# Fitting a nanobody to a helix-and-strand surface

This site poses a mixed chemical problem: nonpolar side chains lie among lysines, glutamate and arginine, so a binder must cover greasy surface while accommodating nearby charges. The site spans helices and strands of ribosomal protein S18-alanine N-acetyltransferase from Actinomycetota.

Target sequence: MITIKPEVREMAAVDVDQVYAIEASAHVTPWSRLTFQREIANKRHNICLVAEVGESVVGFVCLYHVLDEGHVTNIAVAAPYQNKGIATRLMLEAVERVVKRGIKRLTLEVRKSNTKAQYLYIKFGFKMSGLRKAYYTDNREDALVFWTGDISDGNYQRLFKEIREGLDDRE

Starting nanobody: QVQLVESGGGLVQVGGSLRLSCVVSGSDDYDNIIGWYRQAPGKRREMVADISFNGVTDYAGSVKGRFTISRDNAKKTSYLQMNNVKPEDTGVYYCRLLAIDSYWGQGTQVTVSS

Structure prediction before any mutation:
């Protein structure tokens, strides 16, 4: 029996084809390959991570940050690897990196219909703070706007430790 | 003031069933998760199951297929249906409202007898 424990690392140009395949299968209006290449190149403002199982890229997360705020701009996991803690591991690694960069708060938009993503974000201390009507151009679906509190403070770091410990206890 | 009150605990025979309830008051948060945790004597409190406002569930491996979590948002109540119970299910069951400042109930005792 082999435990699925992904290795999370920075996304590189060689990953873009595998990342795009995940993106295109997961999202109705996918980012282009060029978009991923630009995100990777902007090391100043972007953090882009992949999750690897063996030599396969099975998930990714992208964040944009400026001043003390970060934005989770994209996250997806390949369908066969969903519901195995990979998105949680990607988020843990992303939050850890943005805290090291002095980021204090995270935000994102999520489709009102995307209840699984909302579940993940709530576990990471995101709270709904607003709604943007007809935000998604493909079907004019509303977006929920989520924010964290201060991710560097002790209460958040206790939550973060609890999430990591819960994931490790899955084996 | 957020309060969680568990009920429905008691004595149950091995292989039997029991339904726990948790009533949440003082919270109108749209984006909450209600969880059930348990603690056996001398052991750490462990996650059993949780459920988001929008109905997404997760289960500990030890209870998957035997326990079912549900919620009724109109009544602000979560239910834990425990089927095919085993001796290792004995413990105090706690309801939790997951947030940065987590809120816990007082617990309800479940004892599985052979």

All structures and binding effects here are computed rather than measured, and may be mistaken. Numbering runs sequentially along each chain, not by an antibody scheme. Every residue named from 115 upward is the target's, and the rest are the binder's.

Initially, the binder's CDR1 loop meets target Tyr119, Ile122, Lys123, Lys127 and Met128. CDR2 gathers around Tyr119, and CDR3 reaches Asn155 and Glu162. Each trial mutates the best design so far, called the reference, and is compared with it.

## 1. What do tyrosine in place of Phe53 and alanine in place of Ile100 do?

Predicted binding is improved, and both mutations enter the reference. In CDR2, neither ring at position 53 holds a steady target contact at this stage. In CDR3, Ile100 lies against target Asn155, whereas alanine only grazes Lys127. These contacts do not explain the gain, and neither mutation can be credited alone.

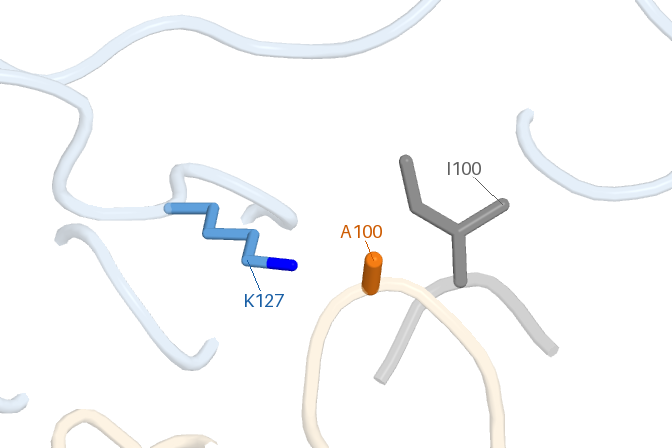
Alanine in place of Ile100 near target Lys127, with the old binder laid onto the new pose (old side chain gray, new orange, target blue). The close-ups each come from a single predicted structure, whose polar contacts are dashed; a bond that most other predictions lack is treated as absent in the text.

## 2. What happens with glutamate in place of Asp50?

The design is less likely to bind, by the model, so Asp50 stays. This CDR2 aspartate rests against target Tyr119 and hydrogen-bonds to it. Glutamate keeps the hydrogen bond and adds a salt bridge to Lys123, but positions 50 and 52 both lose their packing with Tyr119. The longer side chain may disturb a close fit around the ring.

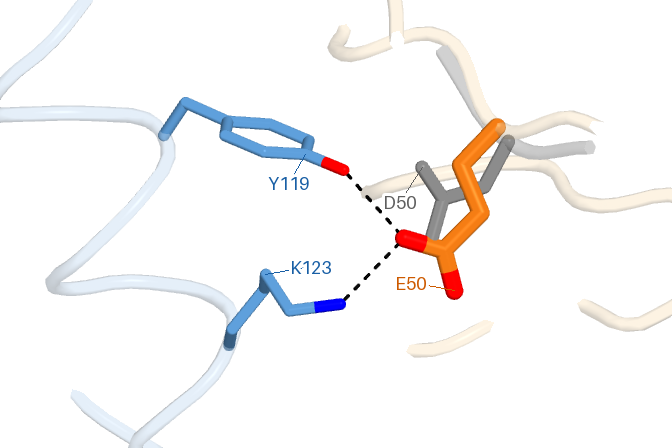
Glutamate in place of Asp50, with target Tyr119 and Lys123.

## 3. What if threonine in place of Asn32 accompanies glutamate in place of Asp50?

Predicted binding is greatly reduced, and the pair is dropped. No reliable pose emerges, so the new contacts are unknown. Glutamate alone costs less, which implicates threonine in this combination. Asn32 only brushes target Ile122, so its role may be to shape CDR1.

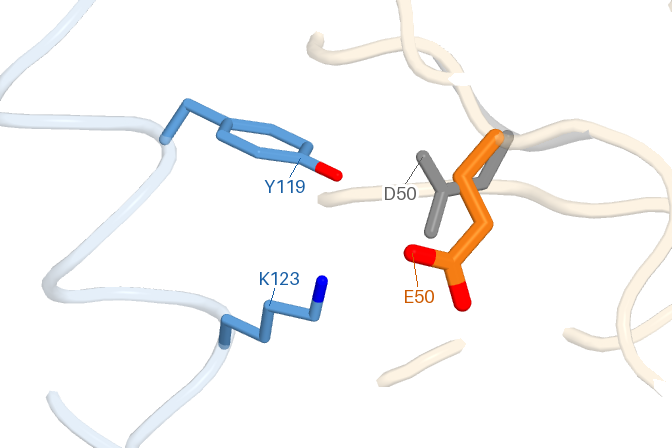
Glutamate in place of Asp50, laid onto the reference pose beside target Tyr119 and Lys123.

## 4. How does glutamate in place of Ile33 fare?

By the model, this design is far less likely to bind, and the reference stands. Ile33 in CDR1 nestles against target Tyr119, Ile122 and Lys123, while the variant cannot be placed with confidence. Burying a carboxylate here probably costs more than the nearby lysine could repay.

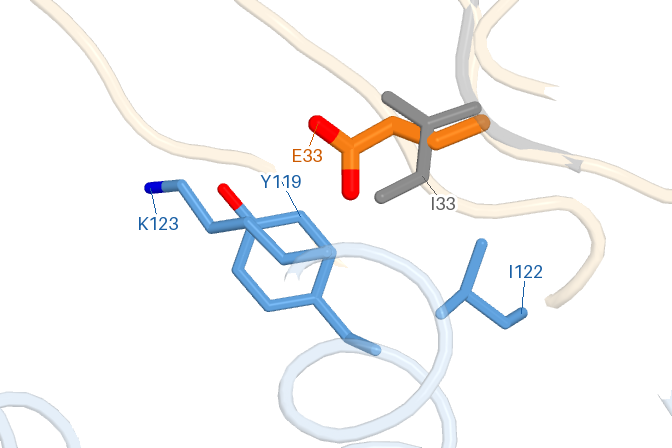
Glutamate in place of Ile33, laid onto the reference pose with target Tyr119, Ile122 and Lys123.

## 5. What follows from isoleucine in place of Asp31?

Predicted binding is greatly improved, making this the reference. Asp31 in CDR1 lies against target Lys127 and Met128 and hydrogen-bonds to the Met128 backbone. Isoleucine gives up that bond and packs against Ile122 and Met128. A hydrocarbon likely suits these nonpolar neighbors and avoids the cost of stripping water from a charge.

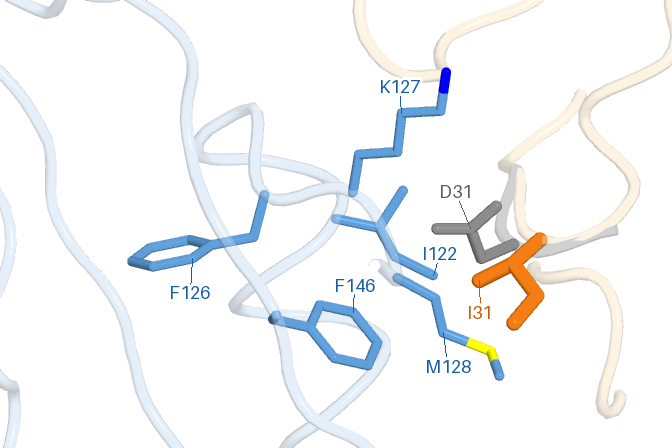
Isoleucine in place of Asp31, with target Ile122, Phe126, Lys127, Met128 and Phe146.

## 6. What does valine in place of Leu98 do?

It leaves predicted binding essentially unchanged and is not adopted. Leu98 in CDR3 leans on target Lys123, while the shorter valine just skims Ile122. Binder Ile31 also loses contact with Ile122, and Ala100 with Lys127, suggesting that these contacts are dispensable.

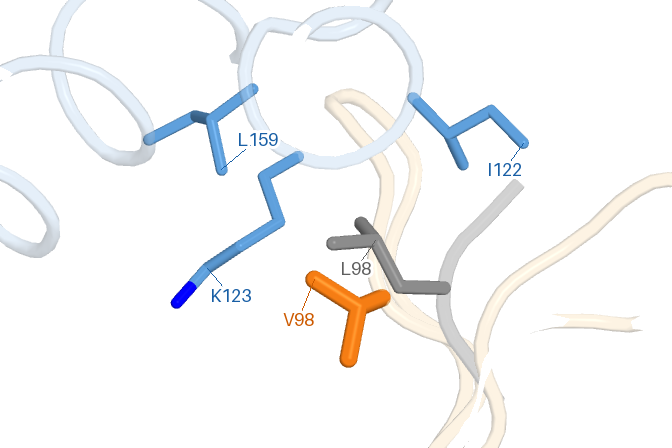
Valine in place of Leu98, with target Ile122, Lys123 and Leu159.

## 7. What is the effect of leucine in place of Ser52?

The model makes binding much less likely, so Ser52 remains. This CDR2 serine sits against target Tyr119. Leucine adds contact with Thr115 and a backbone hydrogen bond to Tyr119, but binder Ile31 and Tyr53 come away from Ile122, and Asn54 loses its hydrogen bond to Gln118. The extra bulk seems to displace its neighbors.

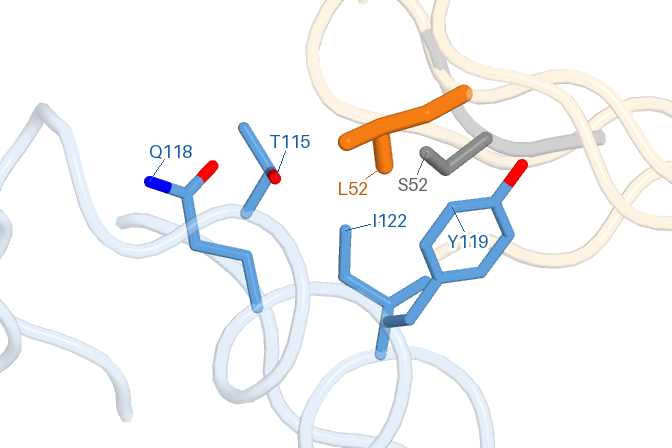
Leucine in place of Ser52, with target Thr115, Gln118, Tyr119 and Ile122.

## 8. How do threonine in place of Ile31 and serine in place of Asn32 fare?

Predicted binding is sharply reduced, and neither CDR1 mutation is kept. Threonine holds target Ile122 but leaves Met128 to binder Tyr30, and serine loses Asn32's faint touch on Ile122. Binder Tyr53 parts from Gln118 and Ile122, and framework Arg44 loses a salt bridge to Glu165. Weaker nonpolar packing or an altered loop could be responsible, but the two mutations cannot be separated.

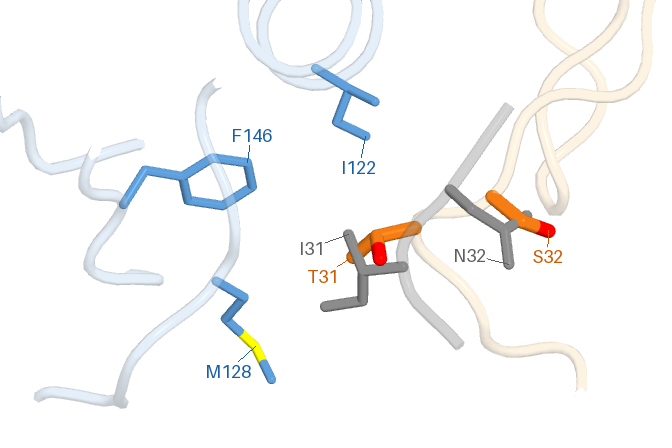
Threonine in place of Ile31 and serine in place of Asn32, with target Ile122, Met128 and Phe146.

## 9. What about valine in place of Leu98 with serine in place of Ala99?

This design is more likely to bind, by the model, and becomes the reference. Valine again trades target Lys123 for a light touch on Ile122, which binder Ile31 releases. Position 99 shifts its glancing contacts from Ile122 and Gly125 to Lys127 and Leu159. Further along CDR3, Ala100 moves from Lys127 onto Tyr156, and Asp101 gains a salt bridge to Lys127. Since valine alone is neutral, serine makes the difference in this pairing, perhaps by repositioning the loop.

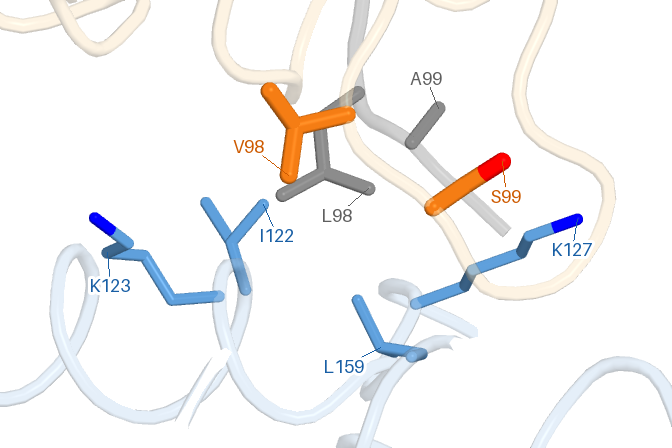
Valine in place of Leu98 and serine in place of Ala99, with target Ile122, Lys123, Lys127 and Leu159.

## 10. What comes of threonine in place of Ser52 and phenylalanine in place of Tyr59?

Predicted binding is greatly reduced, so both CDR2 mutations are discarded. In the reference, Ser52 meets target Tyr119 and the Tyr59 backbone hydrogen-bonds to Arg170. The variant has no trustworthy pose. Phenylalanine could still make a backbone bond, so crowding at position 52 is a plausible but unproven cause.

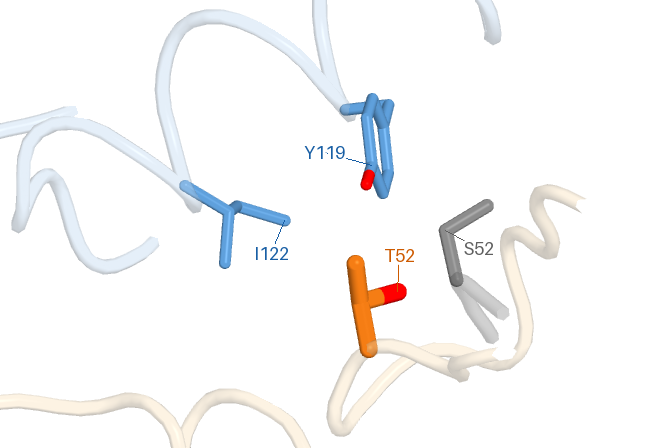
Threonine in place of Ser52, with target Tyr119 and Ile122.

## 11. What if leucine in place of Ser52 joins valine in place of Ala100?

Binding becomes far less likely, by the model, and the reference holds. In CDR3, valine keeps alanine's contact with target Tyr156 and adds Gly125 and Asn155. Leucine reaches Thr115 as well as Tyr119, but its CDR2 neighbors let go: Tyr53 of Ile122, Asn54 of Gln118, and Val56 of Thr115. This echoes trial 7, so leucine may account for the loss, leaving valine's effect unknown.

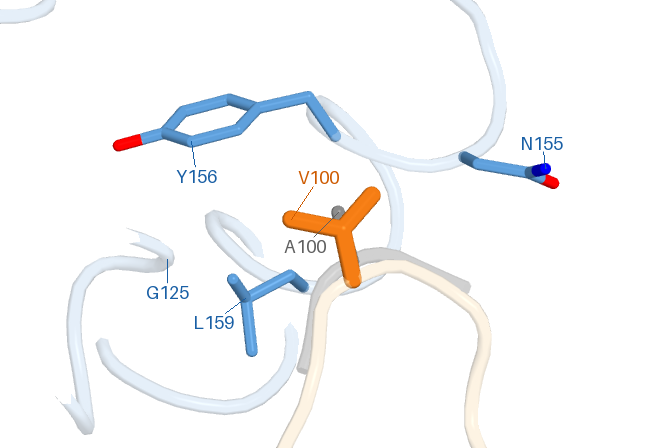
Valine in place of Ala100, with target Gly125, Asn155, Tyr156 and Leu159.

## 12. What do valine in place of Ser99 and tyrosine in place of Ala100 do?

Together they leave predicted binding much reduced, and neither is retained. Ser99 grazes target Lys127 and Leu159, and Ala100 rests on Tyr156. Both replacements press against Lys127, which loses its salt bridge to binder Asp101. The larger side chains may obstruct that charge pair.

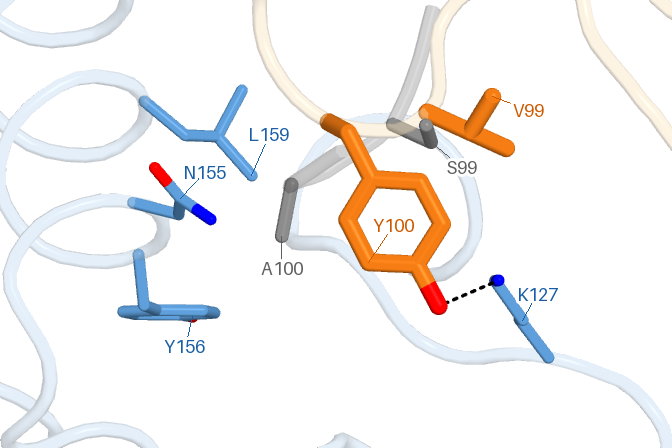
Valine in place of Ser99 and tyrosine in place of Ala100, with target Lys127, Asn155, Tyr156 and Leu159.

## 13. How does threonine in place of Ile33 fare?

The variant is far less likely to bind, by the model, so Ile33 stays. Its packing against target Tyr119, Ile122 and Lys123 gives way to an uncertain pose. Threonine is branched like isoleucine but smaller and polar. Taken with trial 4, this suggests that the position needs nonpolar bulk.

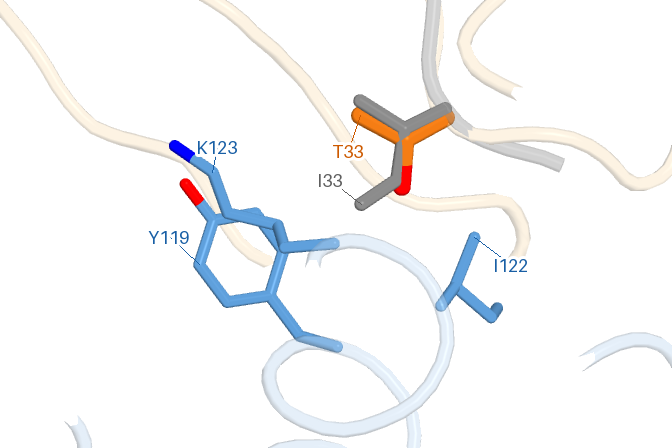
Threonine in place of Ile33, laid onto the reference pose with target Tyr119, Ile122 and Lys123.

## 14. What happens with tryptophan in place of Arg96?

Predicted binding is steeply reduced, and arginine is kept. Arg96 in CDR3 forms a salt bridge with target Glu162, whereas the variant finds no dependable placement. Losing the charge, adding a rigid ring, or both could explain it.

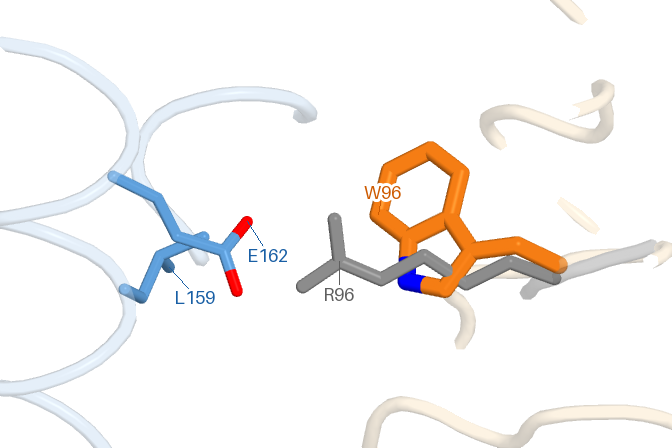
Tryptophan in place of Arg96, laid onto the reference pose with target Leu159 and Glu162.

## 15. What does phenylalanine in place of Ile31 do?

It makes the design less likely to bind, by the model, and is not adopted. Both side chains lie against target Met128, but with phenylalanine, binder Ala100 leaves Tyr156 and Asp101 loses its bridge to Lys127. The larger ring in CDR1 may nudge CDR3 out of position.

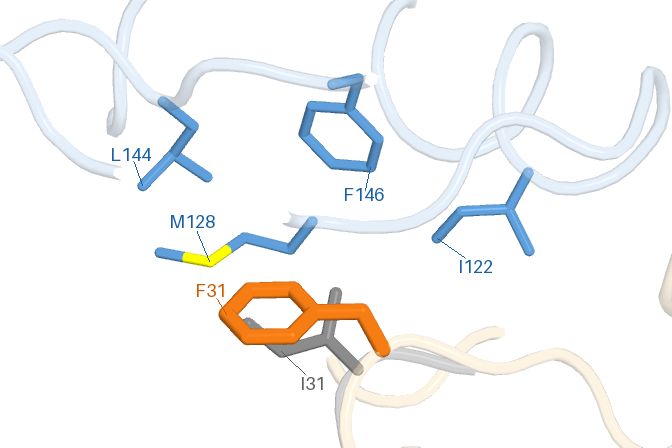
Phenylalanine in place of Ile31, with target Ile122, Met128, Leu144 and Phe146.

## What this target wants from a binder

The best design comes from trial 9 and carries Ile31, Tyr53, Val98, Ser99 and Ala100. Its predicted binding is greatly improved over the start, and its interface is modelled with confidence.

Final nanobody: QVQLVESGGGLVQVGGSLRLSCVVSGSDDYINIIGWYRQAPGKRREMVADISYNGVTDYAGSVKGRFTISRDNAKKTSYLQMNNVKPEDTGVYYCRLVSADSYWGQGTQVTVSS

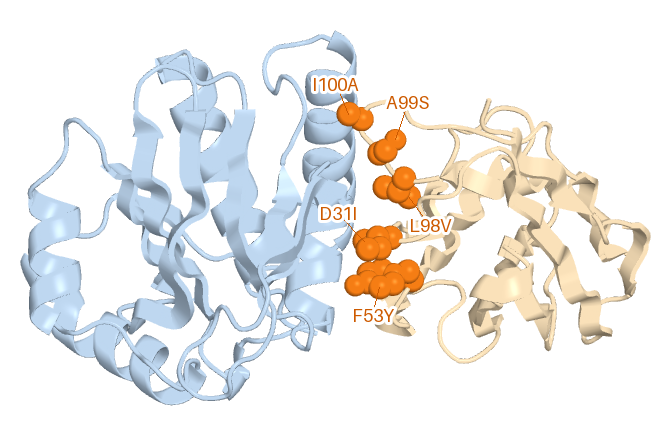
The final complex, with the target pale blue, the binder pale orange and side chains that differ from the start as orange spheres.

The predictions favor aliphatic side chains in CDR1: Ile31 on target Met128, and Ile33 against Tyr119, Ile122 and Lys123. In CDR2 they favor short residues, Asp50 and Ser52, beside Tyr119, with Tyr53 and Asn54 hydrogen-bonding to Gln118. In CDR3, the preferred design pairs Arg96 with Glu162 and Asp101 with Lys127, and has small residues at 99 and 100.

The predictions argue against polar residues at 33, aspartate or phenylalanine at 31, a longer acid at 50, bulk at 52 and tryptophan at 96. On the weaker evidence of paired mutations, they also disfavor replacing Asn32 or enlarging 99 and 100 together.